Side-chain swaps in an antibody Fv against a Paracoccus antidote protein

The target was a putative addiction module antidote protein from Paracoccus.

Target sequence: MTIDTTPSAAAKCLGDPEAHAVLLRDALQTGDAGFIAQTLGEIVRARGVSQVARDAGLSREALYRVLSATGNPKLSTLLGVTKALNIRLEASAIPPE

Starting Fv, numbered sequentially along each chain: VH: EVQLVQSGGDLVQPGGSLRLSCAVSGFTFGYARMTWVRQAPGRGLEWVSLILTPRIIVYADSVKGRFTISRDNSKNTLYLQMNSLRVEDTAVYYCARLNSFVGDPPGTHYWGQGTLVTVSS VL: DIQMTQSPSALSASVGDRVTITCQASQDTDGYYNWYQQKPGKAPKLLIYDASNLQTGVPSRFSGGGSGTDFTFTISSLQPEDIATYYCHQGLLFLNTFGQGTKVELK

Here is the predicted structure of the unmutated complex.
Amino acid sequence: MTIDTTPSAAAKCLGDPEAHAVLLRDALQTGDAGFIAQTLGEIVRARGVSQVARDAGLSREALYRVLSATGNPKLSTLLGVTKALNIRLEASAIPPE
Amino acid sequence: EVQLVQSGGDLVQPGGSLRLSCAVSGFTFGYARMTWVRQAPGRGLEWVSLILTPRIIVYADSVKGRFTISRDNSKNTLYLQMNSLRVEDTAVYYCARLNSFVGDPPGTHYWGQGTLVTVSS
Amino acid sequence: DIQMTQSPSALSASVGDRVTITCQASQDTDGYYNWYQQKPGKAPKLLIYDASNLQTGVPSRFSGGGSGTDFTFTISSLQPEDIATYYCHQGLLFLNTFGQGTKVELK
Repeated sequence: MTIDTTPSAAAKCLGDPEAHAVLLRDALQTGDAGFIAQTLGEIVRARGVSQVARDAGLSREALYRVLSATGNPKLSTLLGVTKALNIRLEASAIPPE
Repeated sequence: EVQLVQSGGDLVQPGGSLRLSCAVSGFTFGYARMTWVRQAPGRGLEWVSLILTPRIIVYADSVKGRFTISRDNSKNTLYLQMNSLRVEDTAVYYCARLNSFVGDPPGTHYWGQGTLVTVSS
Repeated sequence: DIQMTQSPSALSASVGDRVTITCQASQDTDGYYNWYQQKPGKAPKLLIYDASNLQTGVPSRFSGGGSGTDFTFTISSLQPEDIATYYCHQGLLFLNTFGQGTKVELK
């Protein structure tokens, strides 16, 4: 899904879990772990770092570190953070190359 | 050293088209979030467009439907295709990487040198 | 629509004066504001990121502060080389907005 929005429309989406899920889905399709972590980190920042850290059982510092371009979050961290963001991860098949 | 080297500025007539380029070196271009910002003569900075993810792109109202941001990762180059140009599009155009997330290294805000686009009869 | 309003739009000050510029956002975006300096014919230069952090190589006379929707930028002792236009900026996810700028001139 491609979103061509104005700055005002973008601001309205800043706290919207549906918009965040679209962003994360598109980042996941890149297969780039650093980019995925960064994208998730920006979503966390938009939703409130302190609240997400608390709900995921991490300190703010730990959350920033694992969700950086050089971070490598554990699966449990990813699941905890996405749950705190009201995002459910799902899998779908892709055709073999 | 990080460099954002811009090209493609010109004098064009209203209704014309122009393609700006921004060649990037010194950081992993990959999926780095890239933006265009413009500045009309004697005026302030105005955001134009942003690539947020490969498929999620944002435009300012003033350019939506006329301008297209794109990237070619094989060439480490960002583009701005400008169609249906108007006199009010006259500005210096900057490509930039303006992301600042706490986990990023300091100094991840980078600007190109700017390129002048003049739209006049 | 997130708007960034800077005050003042212009000011004149003497070398050694304390200069304060304010920036107010129309919505609270959790304090991700940056301050840029721009001299004529040059690209903007980052001075302060995330409200209060000094960019590497920037003199300590520059500082930033504030939270929520109200942010300040201060030059503790104005120097001749600080004559420029200053912009606040916010970039988070879909947002990428600038204040209208504050032109700082010598008195």

All structures were computed and all effects were judged by comparing predicted interfaces; nothing was measured.

1. With heavy-chain Tyr31Asn/light-chain Phe94Tyr, the predicted interaction was essentially undisturbed. Tyr31 had rested against target Thr30, Asp32 and Phe35, whereas the smaller Asn31 only grazed Thr30 and Phe35. Light-chain residue 94 moved from target Leu23 to Glu42. The pose shifted, costing heavy-chain Arg33 its salt bridge to target Glu42 but giving heavy-chain Ser100 a backbone hydrogen bond to target Gln38, so gains may have offset losses. The starting Fv remained the working design.

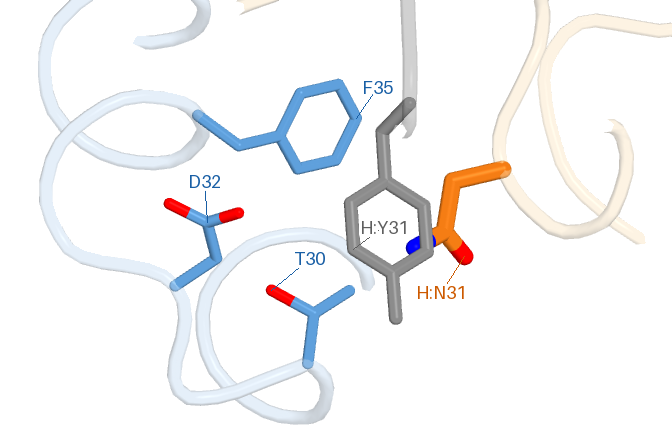
Heavy-chain Tyr31Asn, with the old side chain in gray, the new one in orange, and target Thr30, Asp32 and Phe35 in blue. Each close-up shows one of several predicted models, with close polar atoms joined by dashes; a bond that most other predictions lack is treated as absent in the text.

2. Modelling placed heavy-chain Arg55Met below the working design. In CDR-H2, methionine still lay against target Asp26, but the backbone hydrogen bond to that residue disappeared, and neighboring heavy-chain Pro54 lost touch with target Phe35. A positive side chain probably suited this acidic spot better than a neutral one.

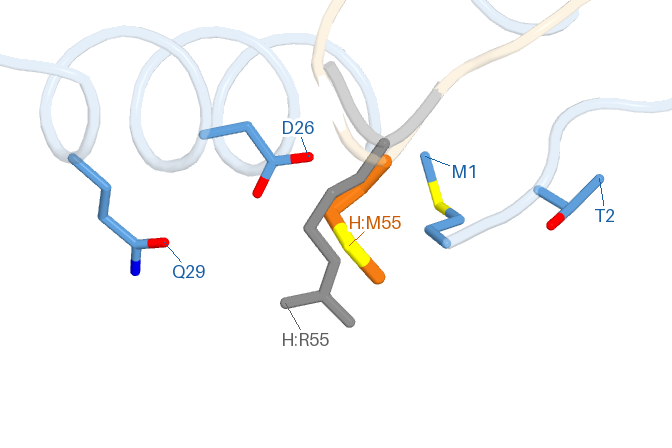
Heavy-chain Arg55Met with target Met1, Thr2, Asp26 and Gln29.

3. Next to the working design, the heavy-chain Pro105Gly variant was predicted to bind about equally well. Neither residue made lasting contact with the target from this CDR-H3 position. Some contacts elsewhere lapsed without evident cost, including the salt bridge from light-chain Asp50 to target Arg45. The swap was not kept.

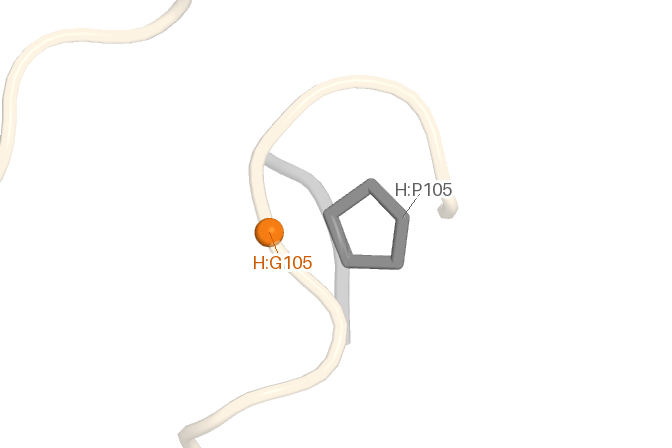
Heavy-chain Pro105Gly, with no target residue near enough to draw.

4. After heavy-chain Phe101Tyr, the modelled interaction was about as strong as before. In CDR-H3, Phe101 had nestled among target Gly41, Arg45, Tyr64 and Leu67; tyrosine, with its added hydroxyl, lay against target Gln38 in a shifted pose. Light-chain Asp30 gained a salt bridge to target Arg60 and a hydrogen bond to target Tyr64, perhaps compensating for the lost bridge between heavy-chain Arg33 and target Glu42. Phe101 stayed.

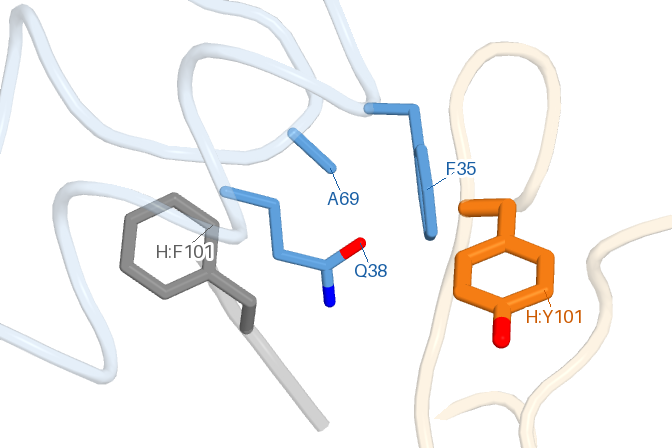
Heavy-chain Phe101Tyr with target Phe35, Gln38 and Ala69, the old binder laid onto the new pose.

5. Heavy-chain Ile57His came out level with the working design in the prediction. Both residues joined CDR-H2 to target Ile3 through a hydrogen bond between backbones, which requires no particular side chain. Histidine also touched target Thr2, but this brought no clear benefit, and Ile57 was retained.

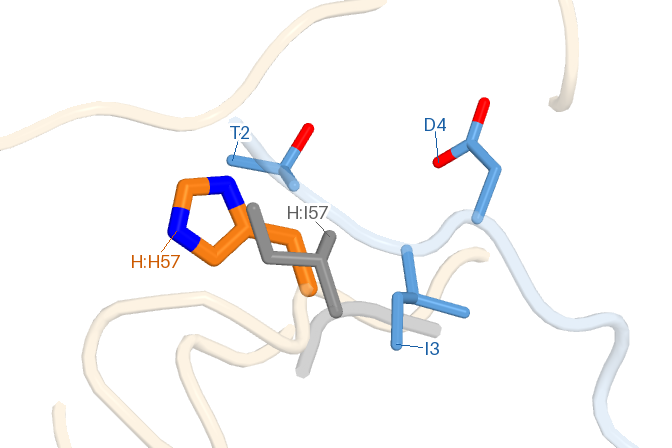
Heavy-chain Ile57His with target Thr2, Ile3 and Asp4.

6. The heavy-chain Ile57Tyr/light-chain Leu93Arg variant was expected to bind about as well as the working design. Tyr57 gave up the backbone bond to target Ile3. In CDR-L3, Leu93 had touched target Leu14, Glu42 and Ala46, of which arginine kept only Ala46. New contacts, including a hydrogen bond from light-chain Tyr32 to target Tyr64, may have made up the difference. Neither swap was adopted.

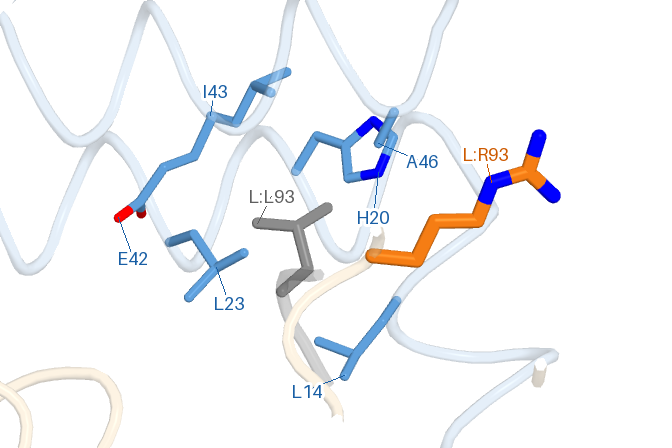
Light-chain Leu93Arg with target residues including Leu14, Glu42 and Ala46.

7. Heavy-chain Leu52Arg left the predicted interaction much as it was. The CDR-H2 arginine preserved leucine's contact with target Leu23 and added a salt bridge to target Glu42. However, heavy-chain Arg33 lost its hydrogen bond to target Thr39, and heavy-chain Pro54 came away from target Thr30 and Phe35. The new charge pair apparently only repaid these losses, and Leu52 stayed.

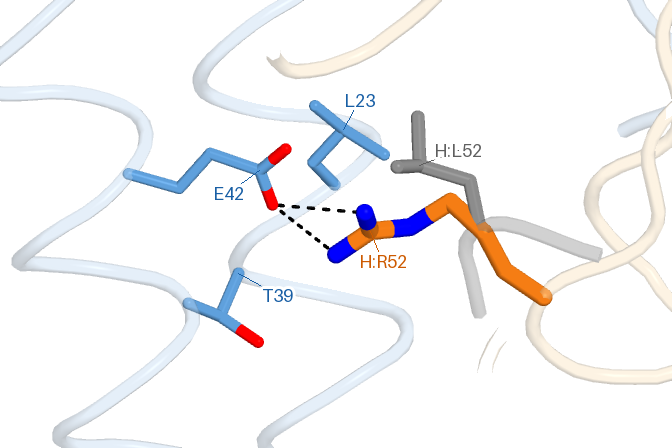
Heavy-chain Leu52Arg with target Leu23, Thr39 and Glu42.

8. The calculation put heavy-chain Ile56Gln far below the working design. Ile56, in CDR-H2, had leaned on Leu23 in a target helix. The glutamine variant could not be placed reliably on the target, so its contacts were unknown. A polar amide was plausibly a poor partner for that hydrophobic surface.

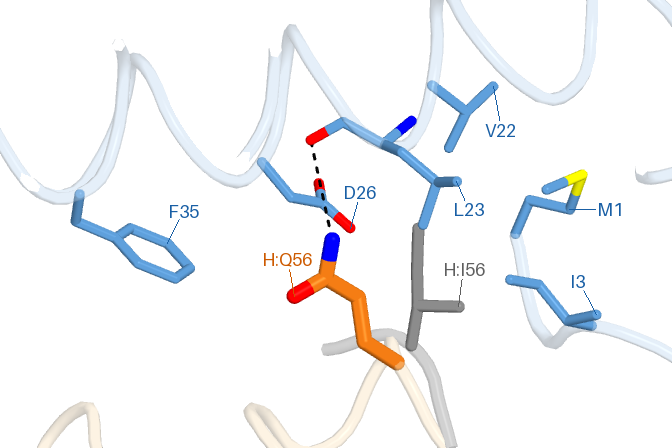
Heavy-chain Ile56Gln with target residues including Val22, Leu23 and Asp26.

9. Compared with the working design, the heavy-chain Ile56Val variant was predicted to bind better. Valine held on to target Leu23 and also met target Asp26, while light-chain Phe94 gained contacts with target Cys13 and Ala19. Still branched and hydrophobic but one carbon smaller, valine may have let the loop settle more snugly against the helix. This variant became the working design.

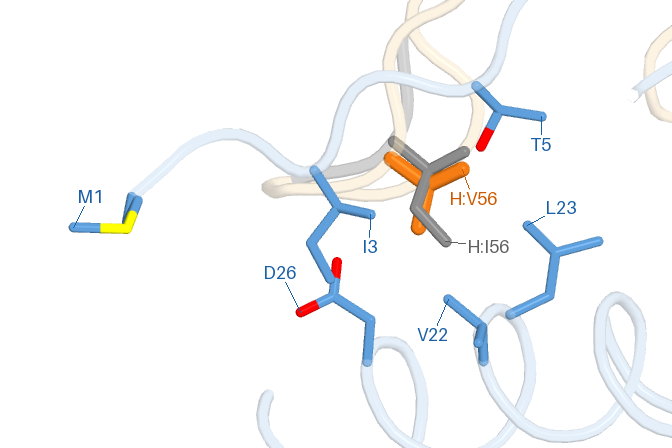
Heavy-chain Ile56Val with target residues including Val22, Leu23 and Asp26.

10. Owing to heavy-chain Ser100Pro/light-chain Tyr32Arg, the modelled interaction was reinforced. In CDR-H3, Ser100 had only brushed target Glu42, whereas Pro100 made a backbone hydrogen bond to target Gln38. In CDR-L1, Tyr32 had lain against target Arg45 and hydrogen-bonded to its backbone; Arg32 stayed against Arg45, despite their like charges, and formed a salt bridge with target Glu42. The pose shifted, and heavy-chain Arg33 traded its own bridge to Glu42 for contact with target Phe35 and a hydrogen bond to target Gln38. A stiffer loop and the new charge pair could each have helped. Both swaps entered the working design.

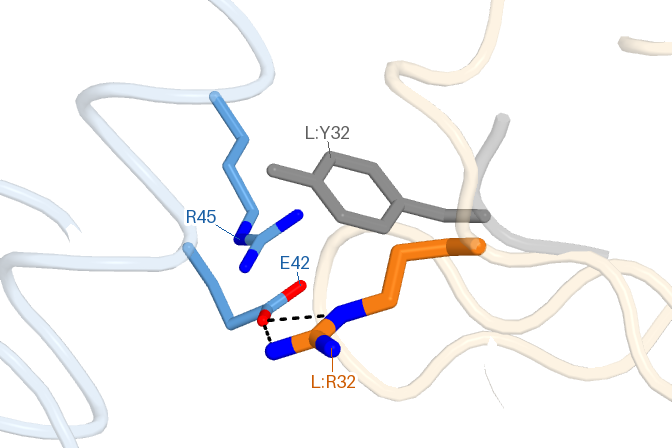
Light-chain Tyr32Arg with target Glu42 and Arg45, the old binder laid onto the new pose.

11. Modelling ranked heavy-chain Tyr31Arg/Val102Ile far below the working design. In CDR-H1, a salt bridge to target Asp32 replaced tyrosine's hydrogen bond to it and its packing against target Thr30, Asp32 and Phe35. In CDR-H3, residue 102 left target Gly34 and Phe35 for Gly41, Arg45 and Tyr64. In the altered pose, heavy-chain Arg33 returned to target Glu42 and released Phe35, Gln38 and Thr39, a likely source of the damage. This trial alone could not apportion blame between the swaps.

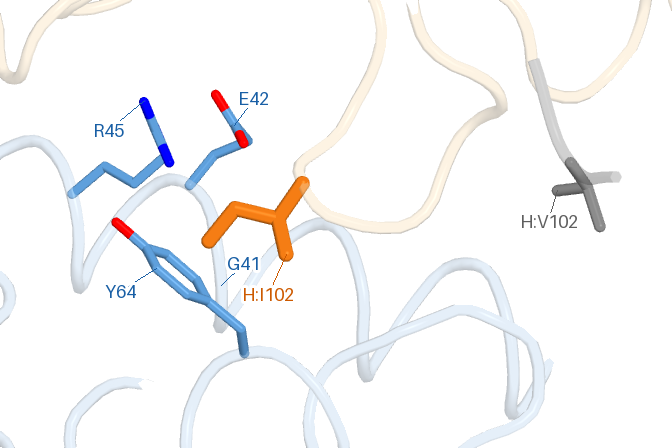
Heavy-chain Val102Ile with target Gly41, Glu42, Arg45 and Tyr64, the old binder laid onto the new pose.

12. Beside the working design, the light-chain Leu95Ile variant was expected to bind about equally well. Both isomers covered target Ala10 and Leu14 from CDR-L3, suggesting that this hydrophobic patch was indifferent to where the side chain branched. Leu95 was retained.

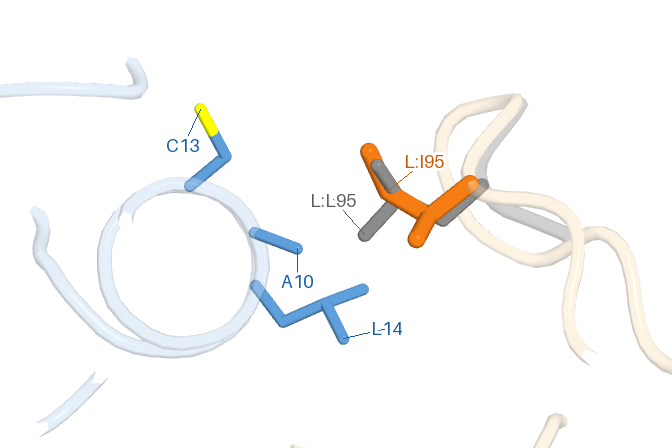
Light-chain Leu95Ile with target Ala10, Cys13 and Leu14.

13. With light-chain Arg32Ser, the predicted interaction was undermined. The short serine made no lasting contact, forfeiting the salt bridge to target Glu42 and the packing against target Arg45. The pose moved, heavy-chain Arg33 took over Glu42, and both it and heavy-chain Pro100 lost their hydrogen bonds to target Gln38. Light-chain Arg32 therefore seemed to support the pose, perhaps by occupying Glu42 and leaving heavy-chain Arg33 free for other partners.

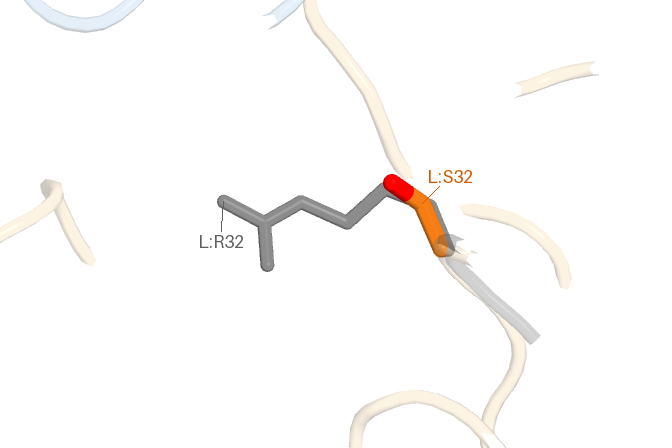
Light-chain Arg32Ser, the old binder laid onto the new pose, with no target residue near enough to draw.

14. Heavy-chain Val56Pro/light-chain Leu92Phe fell far below the working design in the prediction. Val56 had sat against target Leu23 and Asp26, and Leu92, in CDR-L3, against target Leu14, Arg45 and Ala46. No trustworthy arrangement of the complex emerged, so contacts could not explain the result. Proline might have distorted CDR-H2, the phenyl ring might have crowded its site, or both.

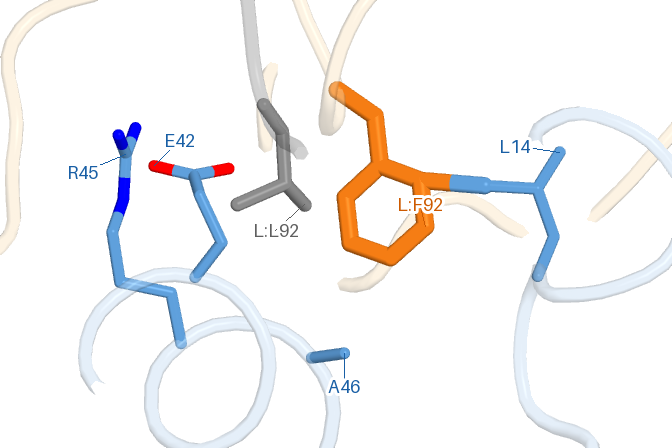
Light-chain Leu92Phe with target Leu14, Glu42, Arg45 and Ala46.

15. Relative to the working design, the heavy-chain Tyr31Arg/light-chain Asn96His variant was computed to bind about as well. Arg31 lacked tyrosine's hydrogen bond but still lay across target Thr30, Asp32 and Phe35. Position 96 in CDR-L3 had no stable target contact with either residue. Arginine could thus be tolerated at heavy-chain position 31, which pointed to Val102Ile, alone or in combination, as the trouble in trial 11. Neither swap was kept.

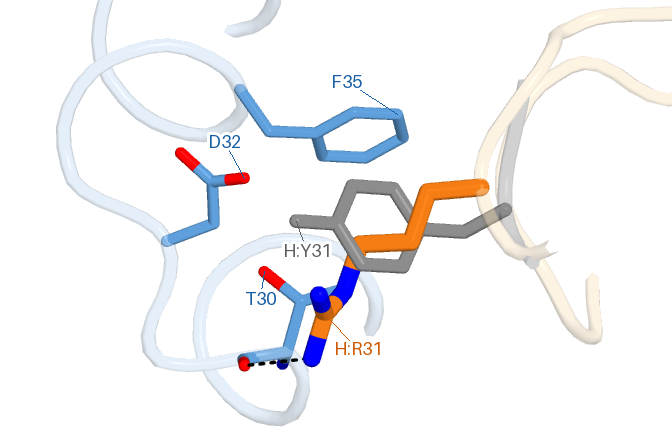
Heavy-chain Tyr31Arg with target Thr30, Asp32 and Phe35.

16. As a result of heavy-chain Arg33Ser, the modelled interaction was severely weakened. From CDR-H1, arginine had rested on target Phe35 and hydrogen-bonded to target Gln38 and Thr39; serine held none of them. The pose shifted, and heavy-chain Tyr31 lost its hydrogen bond to target Asp32, while heavy-chain Leu52 and Thr53 stopped packing against target Leu23 and Asp26, respectively. The long arginine apparently anchored its neighbors as well.

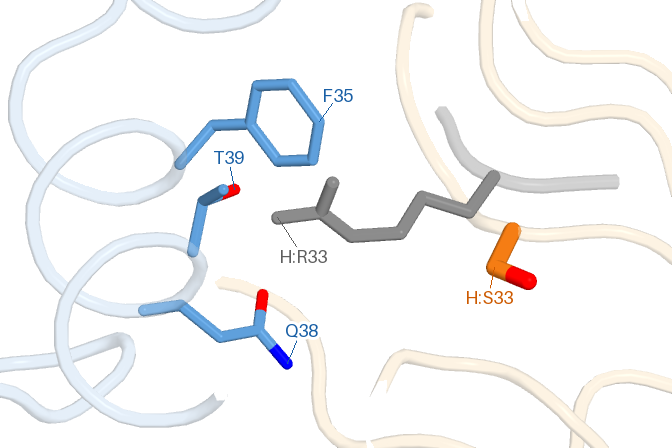
Heavy-chain Arg33Ser with target Phe35, Gln38 and Thr39.

17. The calculation placed heavy-chain Val56Ala far below the working design. Alanine only skimmed target Leu23 and Asp26, where valine had made full contact. Nearby, heavy-chain Thr53 and Pro54 lost target Phe35, and Pro54 also lost target Thr30. A lone methyl group was probably too small to keep CDR-H2 seated.

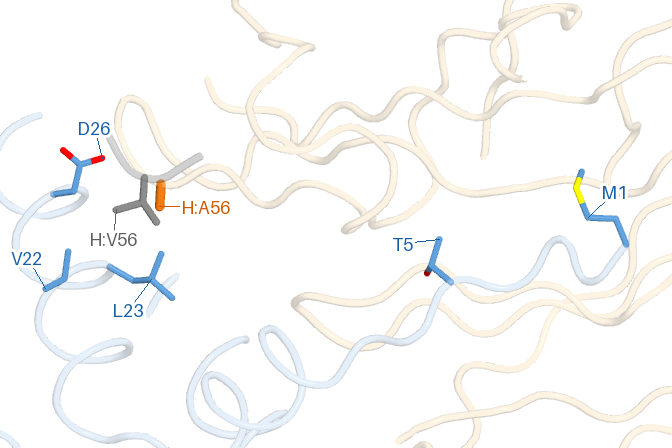
Heavy-chain Val56Ala with target residues including Val22, Leu23 and Asp26.

The best design overall was that of trial 10, carrying heavy-chain Ile56Val/Ser100Pro and light-chain Tyr32Arg. It was predicted to bind far better than the starting Fv, with moderate confidence in the modelled interface.

Final sequence: VH: EVQLVQSGGDLVQPGGSLRLSCAVSGFTFGYARMTWVRQAPGRGLEWVSLILTPRVIVYADSVKGRFTISRDNSKNTLYLQMNSLRVEDTAVYYCARLNPFVGDPPGTHYWGQGTLVTVSS VL: DIQMTQSPSALSASVGDRVTITCQASQDTDGRYNWYQQKPGKAPKLLIYDASNLQTGVPSRFSGGGSGTDFTFTISSLQPEDIATYYCHQGLLFLNTFGQGTKVELK

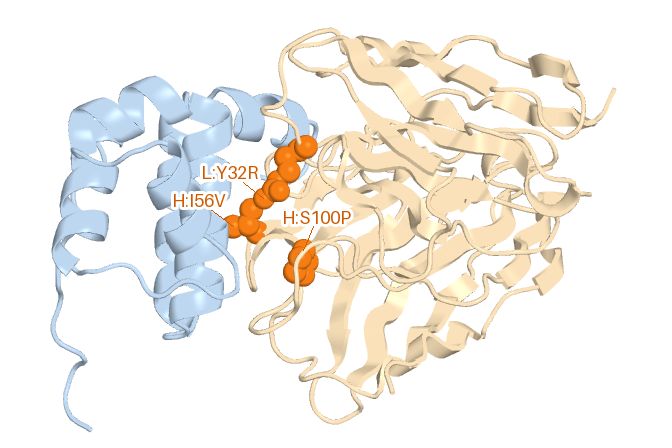
The final complex, with the target in pale blue, the binder in pale orange and the side chains that differ from the start as orange spheres.

On the heavy chain, the predictions favored a compact, branched hydrophobic residue at position 56, facing target Leu23 and Asp26. Valine surpassed isoleucine, while tiny alanine and polar glutamine were strongly disfavored. They also favored Arg33, long enough to reach target Phe35, Gln38 and Thr39, and arginine over methionine at position 55, beside target Asp26. Heavy-chain positions 31, 52, 57, 101 and 105 were more forgiving in the designs where they were tested.

On the light chain, the predictions favored Arg32 opposite target Glu42, in company with heavy-chain Pro100 at target Gln38. Light-chain Leu92, Leu93 and Leu95 covered the hydrophobic surface around target Leu14, although the last two tolerated the swaps tried. The predictions argued against cutting heavy-chain Arg33 or light-chain Arg32 back to serine and, less certainly because each was tried only in a pair, against heavy-chain Val56Pro, heavy-chain Val102Ile and light-chain Leu92Phe. A new salt bridge did not by itself ensure better predicted binding when established packing and hydrogen bonds were lost along with it.